Target: Pyridoxamine 5'-phosphate oxidase, possibly one domain of it: MMRDAEKTIGNLIDKQGVSYIASISEDGFPNIKAMLPPRKRIGIKEFYFTTNTSSMRAAQYRKNPNASIYFCDKRFFRGVMLVGSMEVLEDSENKEMIWREGDTMYYPLGVTDPDYCVLKFVATSGRYYSNFKSETFEIN
Starting binder, a nanobody numbered sequentially along the chain shown: DVQLQASGGGSVQAGGSLRLSCVASQNVDSFPVLGWYRQVPGSQRERVALIVKIITDYAGSVEGRFTISRDNAKNSIYLQMNNLKPEDSAVYYCRAASDSTYWGQGTQVTVSS

Structure prediction before any mutation:
């Protein structure tokens, strides 16, 4: 993937106040959920989200890690879908890595809250939508 | 300084419904996080449902059966609880949070088999 395209997609992602994540239910159907923005990304390859350990999404990813994430710029009908895998992480190192001041409003027991976990998404491909066109790309 | 008054609990048979209400003394719009938690004796208070701006989030055990909502004009938060199960029996607490956290006094829900 070209460095300029990665920067363009990354900048789009950084400006969105909502992320959308997709998971596979036990019956094999896609489920889509709105989420807070990623807390950390490495390029457009790795993305880290906070979520609740007791959530349906966490349970679904533990059984089937196949995932996509989507970011939408509603002002210009631009968007990007990334396809890859989602891992549920509950270790203190990952939880501390993305913890922010004030997160007790989401996880009242703090960084060690047992209902706080990390979703790590690793992208392998994506599709970018802009100007009523779209193009697919690989992420290595 | 912020008061939350929870109500709507009661006894119901399995499969039934209840609607919990929570009235705030301040505008609920001012809180980034609104929610419902529940607690059985001997356990930690557990998340049931949250509203984080436009995002709703549920415990897996209640998703599809419970719906959190709010009415800003009435400074109220609601929890519609359908297809209730005995394991839903608990004291339910509403919560409003920003830099500070405020809890309602709780309302008992009892679901008999």
């Amino acid at each position: 993937m070209m460095r300029d395209a990665e920067k363009t997609i990354g900048n789009l992602i950084d400006k969105q106040g909502v992320s959308y994540i997709a998971s596979i239910s036990e019956d094999g159907f896609p489920n889509i959920k709105a989420m807070l923005p990623p807390r950390k990304r490495i390029g457009i390859k790795e993305f880290y989200f906070t979520t609740n350990t007791s959530s349906m999404r966490a349970a679904q990813y533990r059984k089937n890690p196949n995932a996509s994430i989507y970011f939408c710029d509603k002002r210009f009908f631009r968007g990007v879908m990334l396809v890859g895998s989602m891992e549920v992480l509950e270790d203190s190192e990952n939880k501390e890595m993305i913890w922010r001041e004030g997160d007790t409003m989401y996880y009242p027991l703090g960084v060690t809250d047992p209902d706080y976990c990390v979703l790590k998404f690793v992208a392998t491909s994506g599709r970018y939508y802009s100007n009523f066109k779209s193009e697919t790309f690989e992420i290595n | 300084d912020v008061q939350l008054q929870a109500s709507g609990g009661g006894s119901v048979q399995a499969g039934g419904s209840l609607r919990l209400s929570c009235v705030a003394s301040q505008n609920v719009d001012s809180f980034p996080v609104l929610g419902w938690y529940r607690q059985v004796p001997g356990s930690q208070r557990e998340r049931v449902a949250l509203i984080v701006k436009i995002i709703t989030d549920y415990a897996g055990s209640v998703e599809g059966r419970f719906t959190i909502s709010r009415d800003n004009a009435k400074n109220s938060i609601y929890l519609q609880m359908n297809n209730l199960k005995p394991e839903d029996s608990a004291v339910y607490y509403c919560r409003a949070a920003s830099d500070s956290t405020y809890w309602g006094q709780g309302t008992q829900v009892t679901v008999s088999s």

Everything below, structures and outcomes alike, is computed rather than measured; no experiment has checked it, and whether any of these designs really binds is unknown.

The first round pairs L50V with D57Y, both in the binder's CDR2. According to the prediction, the two mutations together make the binder far worse at holding the target. In the starting design, L50 only grazes the target's Y106, while D57 lies lightly against K33, N52 and S55. With both changed, the model no longer places the binder with any confidence, so there are no new contacts to read. D57Y removes a negative charge close to the basic K33, which may be part of the loss, but L50V also trims a hydrophobic side chain and the round cannot separate them. The starting design remains the incumbent.

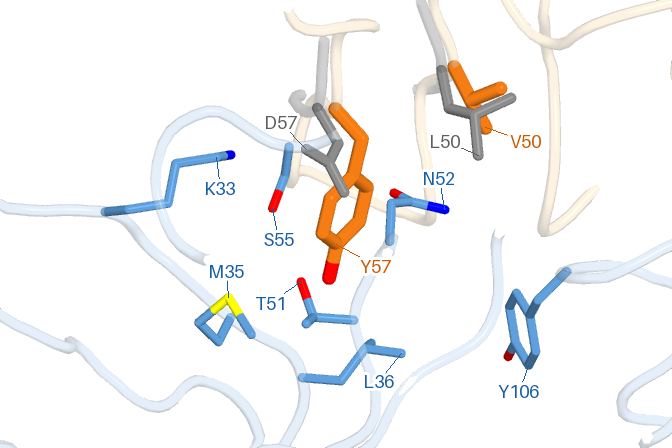
Close-up of L50V and D57Y, with the old side chains in gray, the new ones in orange and target residues including K33, N52, S55 and Y106 in blue. Dashes in these pictures mark polar contacts in a single prediction; the text follows the consensus of the predictions, so the two can differ.

The next round makes P32N in CDR1 and T101D in CDR3. Following this pair, the binder–target complex shows severely impaired binding in the prediction. P32 starts out resting against the target's M105, a hydrophobic contact, whereas T101 has no lasting contact with the target at all. The variant has no dependable predicted placement. Asparagine is short and polar, so it probably offers M105 a poorer surface than proline does. T101D adds a negative charge at the same time, however, and its share of the damage is unknown. Neither mutation is kept.

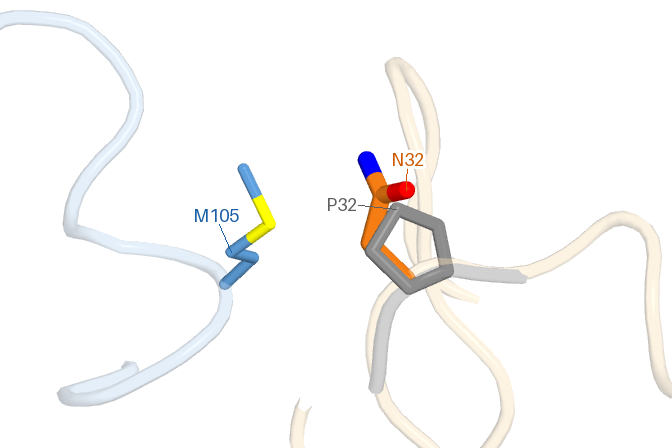
Close-up of P32N, laid onto the earlier design's pose, beside the target's M105.

Now V52Y in CDR2 comes together with S98A in CDR3. The V52Y/S98A variant of this binder is predicted to be a stronger binder than the incumbent. V52 sits against the target's Y106; Y52 keeps that contact and also reaches L36. The likely reason is size, since tyrosine's larger aromatic side chain can cover more hydrophobic surface than valine's. Position 98 merely brushes M105 before and after. The binder's unchanged D57 also gains a salt bridge with K33, an attraction between opposite charges. S98A was not tested apart from V52Y, so the credit stays with the pair. Both mutations carry forward, and this design becomes the incumbent.

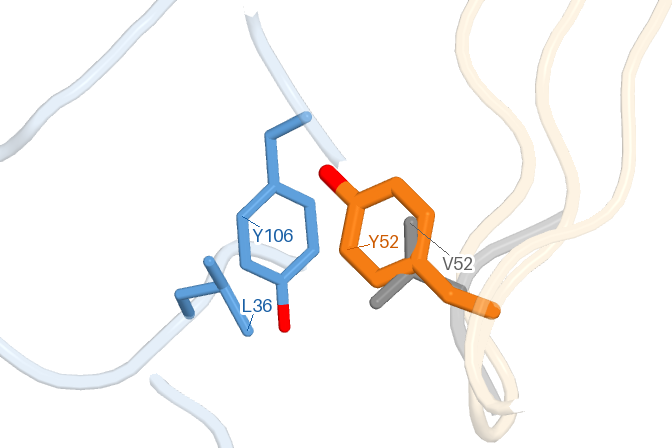
Close-up of V52Y with the target's L36 and Y106.

Staying in CDR2, the following round tries I54V and T56Y. If the binder takes on this pair, its engagement with the target will likely be impaired, by a plain margin. I54 rests against the target's V18, and the shorter V54 only skims it. At position 56, the hydrogen bond to K33 comes from the binder's backbone, and it survives the change to tyrosine. The thinner contact with V18 may cost something, but the bulky new side chain at 56 arrives in the same round, so neither mutation can be blamed alone. The incumbent keeps I54 and T56.

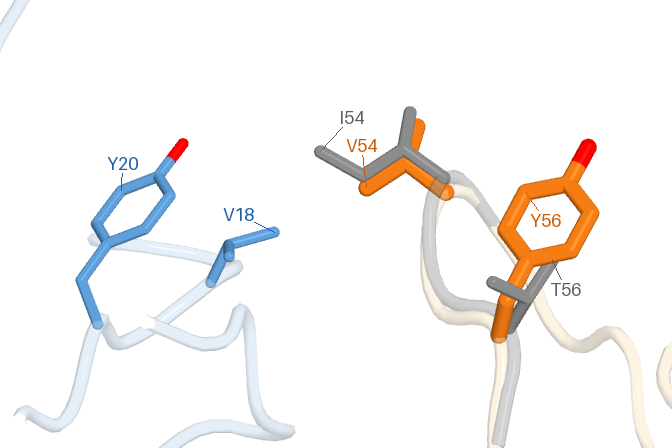
Close-up of I54V and T56Y with the target's V18 and Y20.

I55V and Y58T come next, again in CDR2. The way I see it, this pair is a heavy predicted loss for binding. I55 nestles against three target residues in a row, A34, M35 and L36, while Y58 has only a light touch on S55. After the change the model cannot settle on a placement. Valine is smaller than isoleucine, so it would probably fill the space beside that strand less well. Y58T also strips away an aromatic ring, which leaves the cause shared. The incumbent is unchanged.

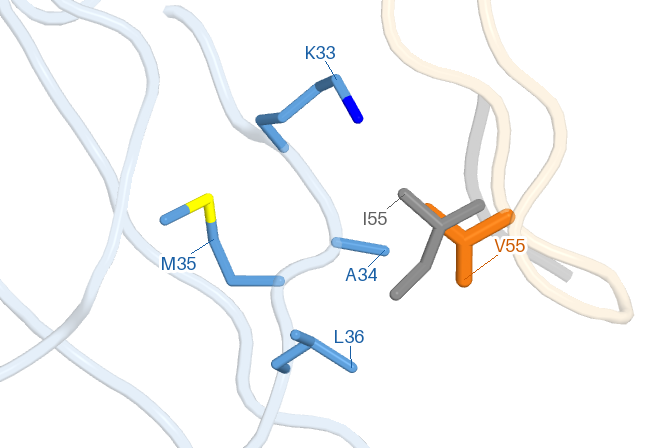
Close-up of I55V, laid onto the earlier design's pose, with the target's K33, A34, M35 and L36.

The next round combines Y52F in CDR2 with R95G in CDR3. If the pair goes ahead, the incumbent is predicted to be much the better binder of the target. Y52F removes only a hydroxyl group from a side chain that lies against L36 and Y106. R95G removes far more: the arginine side chain hydrogen-bonds to the target's backbone at T104 and M105 and also rests against M105 and P108. Glycine has no side chain with which to do any of this, which makes R95G the likelier culprit. Still, the new placement is unreliable and the mutations were not separated. Y52 and R95 both stay.

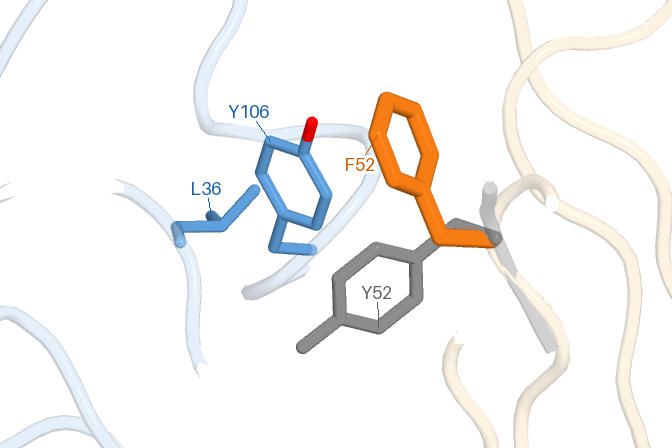
Close-up of Y52F, laid onto the earlier design's pose, with the target's L36 and Y106.

Position 52 is revisited with Y52V, alongside A97V in CDR3. According to the prediction, these mutations make the binder far worse at holding the target. Y52V gives up the large aromatic side chain that spans L36 and Y106, and A97V enlarges a small residue that sits against M105. No trustworthy placement remains. The starting design also carried valine at 52 and was placed against the target, so the smaller side chain alone may not explain so complete a collapse; the added bulk at 97 could contribute. Neither mutation is adopted.

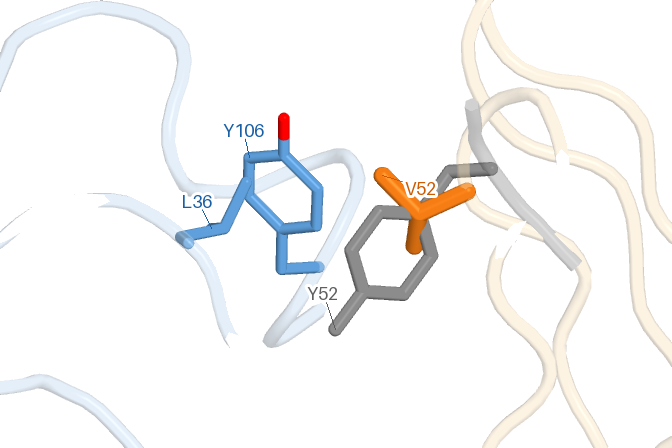
Close-up of Y52V, laid onto the earlier design's pose, with the target's L36 and Y106.

I55W in CDR2 now joins A98I in CDR3. Following these mutations, the binder–target complex shows badly impaired binding in the prediction. I55 is still the residue lodged against A34, M35 and L36, and A98 still makes only passing contact with M105. The model loses its confident placement of the binder. Tryptophan is much larger than isoleucine and may not fit where I55 did. A98I adds bulk near M105 as well, so the reason remains tentative. The incumbent holds its place.

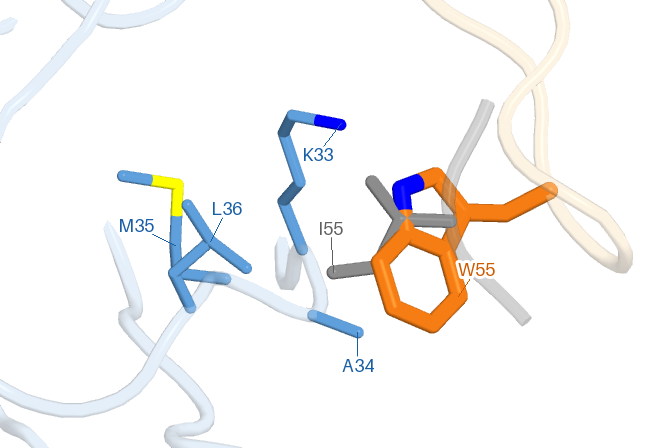
Close-up of I55W with the target's K33, A34, M35 and L36.

Another CDR2 pair follows, T56E with A59L. The T56E/A59L variant of this binder is predicted to be a stronger binder than the incumbent. The backbone hydrogen bond from position 56 to K33 is the same before and after, and position 59 lightly touches S54 in both designs. The one new contact is made elsewhere, where the binder's unchanged L50 now rests against Y106. That hydrophobic contact may help, but the contacts do not show how either mutation brings it about. Both are carried forward in the new incumbent.

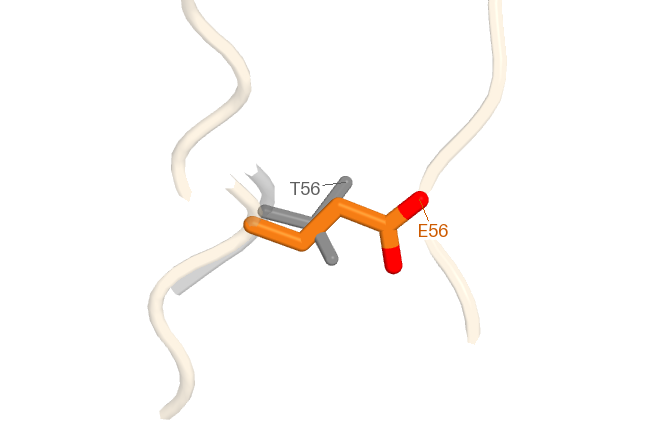
Close-up of T56E; no target residue is close enough to be drawn.

Next, P32K in CDR1 is paired with E56T, which puts the original threonine back in CDR2. If the binder takes on both, its engagement with the target will likely be impaired, again by a plain margin. K32 still lies against M105, as P32 did, and T56 keeps the backbone hydrogen bond to K33. What disappears is the contact between the binder's R95 and the target's P108. Losing it could weaken the CDR3 side of the interface, though the contacts do not say which mutation is responsible. P32 and E56 remain in the incumbent.

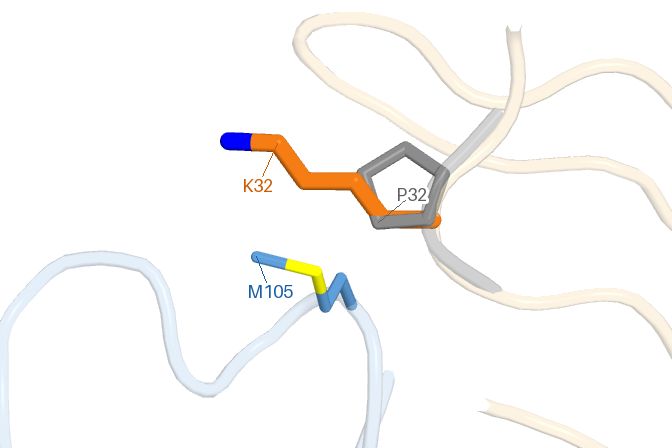
Close-up of P32K beside the target's M105.

P32K returns, this time with I54V in CDR2 and T101A in CDR3, while E56 is left alone. The way I see it, this trio is a predicted gain for binding. K32 again sits against M105; lysine's long carbon chain can make such a contact despite its charged end. V54 only skims V18, where I54 had a fuller contact, and position 101 has no steady contact in either design. The contacts therefore do not explain the improvement. They do suggest that K32 is acceptable, and that the fuller contact with V18 can be given up in this company. All three mutations enter the incumbent.

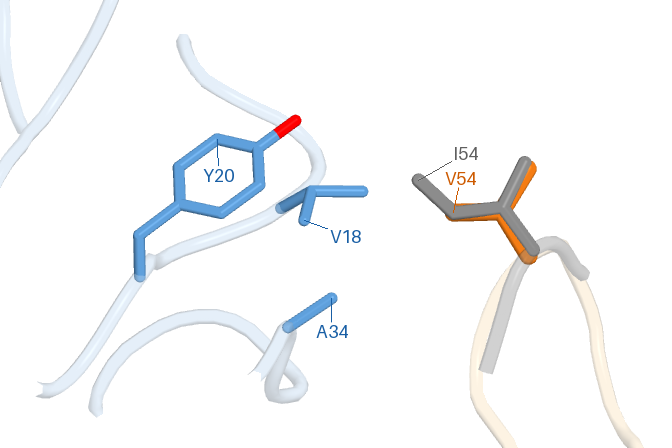
Close-up of I54V with the target's V18, Y20 and A34.

The following round makes L59H in CDR2 and R95V in CDR3. If the pair goes ahead, the incumbent is predicted to be by far the better binder of the target. L59 touches N52 and S54 only lightly. R95 does more, hydrogen-bonding through its side chain to the backbone of T104 and M105 and resting against P108. Valine's side chain cannot form hydrogen bonds, so those links must go, and that probably accounts for much of the loss. L59H changes size and polarity at the same time, so some doubt remains. The placement is no longer reliable, and neither mutation is kept.

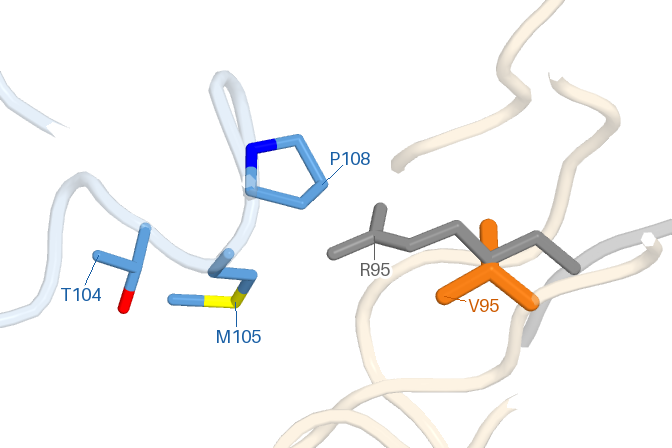
Close-up of R95V with the target's T104, M105 and P108.

Two CDR2 mutations come next, Y52W and L59V. According to the prediction, they make the binder far worse at holding the target. Y52 spans L36 and Y106, and L59 brushes N52 and S54. Tryptophan is aromatic too, and larger, so if Y52W is to blame, aromatic bulk is not enough at this position. L59V trims the neighboring hydrophobic side chain in the same round, and without a confident placement the two effects cannot be told apart. The incumbent keeps Y52 and L59.

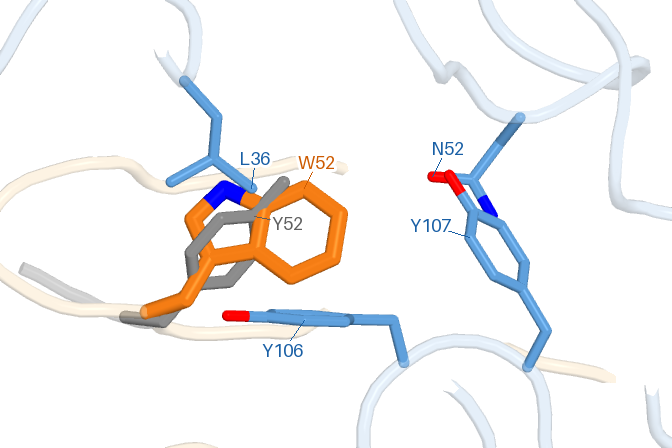
Close-up of Y52W with the target's L36, N52, Y106 and Y107.

A three-part round follows: V33T in CDR1, Y58W in CDR2 and R95K in CDR3. Following this trio, the binder–target complex shows strongly impaired binding in the prediction. V33 lies against M105 and Y106, Y58 gives a backbone hydrogen bond to N52, and R95 holds the backbone of T104 and M105 while resting against P108. The variant has no settled placement. Threonine is more polar than valine, a likely disadvantage beside M105. Lysine keeps arginine's positive charge, so charge alone may not be what position 95 supplies. With three mutations at once, neither point is proven. All three are dropped.

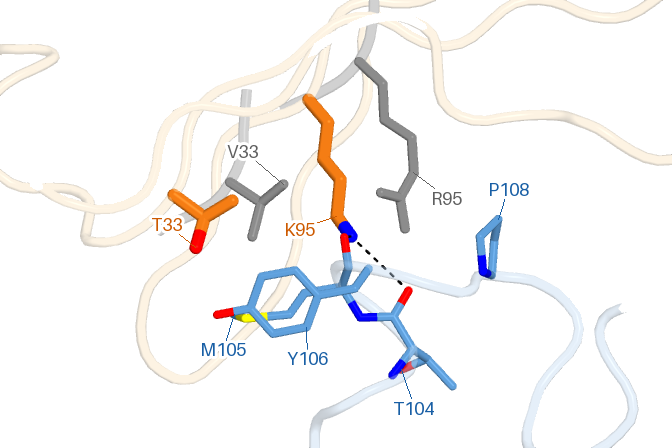
Close-up of V33T and R95K with the target's T104, M105, Y106 and P108.

This round puts three starting residues back into CDR2: Y52V, V54I and E56T. The Y52V/V54I/E56T variant of this binder is predicted to be a far weaker binder than the incumbent. Here the contacts can still be read. V52 keeps Y106 but loses L36, as expected of a smaller side chain. I54 only grazes V18, just as V54 does, and T56 keeps its backbone hydrogen bond to K33. Elsewhere, L50 loses Y106, and R47 gives up its hydrogen bond to the backbone of Y106 and its contact with Y107, gaining only a hydrogen bond to S54. The weaker hold around Y106 fits the outcome, though no single mutation can be charged with it. The incumbent stands.

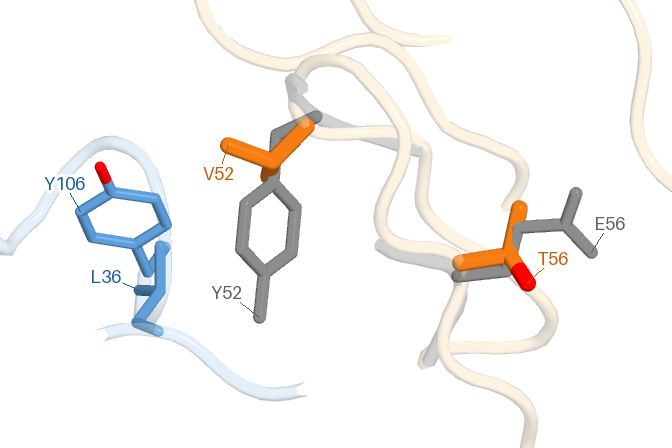
Close-up of Y52V and E56T with the target's L36 and Y106.

The best design overall is therefore the one that took on P32K, I54V and T101A, on top of V52Y, S98A, T56E and A59L. It is predicted to be far better than the starting design.

Final binder: DVQLQASGGGSVQAGGSLRLSCVASQNVDSFKVLGWYRQVPGSQRERVALIYKVIEDYLGSVEGRFTISRDNAKNSIYLQMNNLKPEDSAVYYCRAAADSAYWGQGTQVTVSS

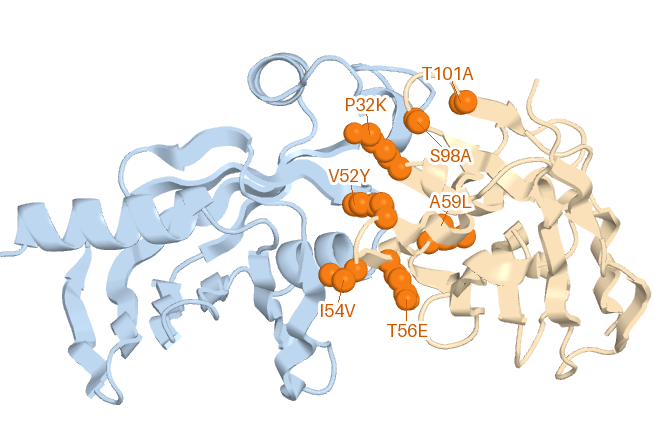
The whole final complex, with the target in pale blue, the binder in pale orange and the side chains that differ from the start as orange spheres.

The predictions favor a binder that meets this target with a hydrophobic CDR2 center, flanked by well-placed polar and charged contacts. I55 belongs against A34, M35 and L36; both the smaller valine and the larger tryptophan failed there, each alongside another mutation. Position 52 favors tyrosine, which reaches L36 and Y106. Valine, phenylalanine and tryptophan all did worse in its place, though never alone.

Around M105, V33 and the small A97 are worth keeping, since the rounds that altered them failed. Position 32 accepts proline or lysine, while asparagine looks risky. R95 deserves particular protection: it holds the backbone of T104 and M105, and glycine, valine and lysine each appeared in a heavy predicted loss.

Charge matters at the edges. D57 pairs with K33, E63 with R57 and R47 with D115; only D57 was ever changed, in a round that failed. Glutamate at 56 appears in the better designs, and both rounds that took it away did worse, but its side chain has no contact that explains why. Y58 is best left in place, as both rounds that replaced it failed.

Some positions remain open. Leucine at 59, alanine at 98 and alanine at 101 arrived in improved designs with other mutations, so their own value is unproven. The safest course is to preserve the core contacts and test these lighter positions one at a time.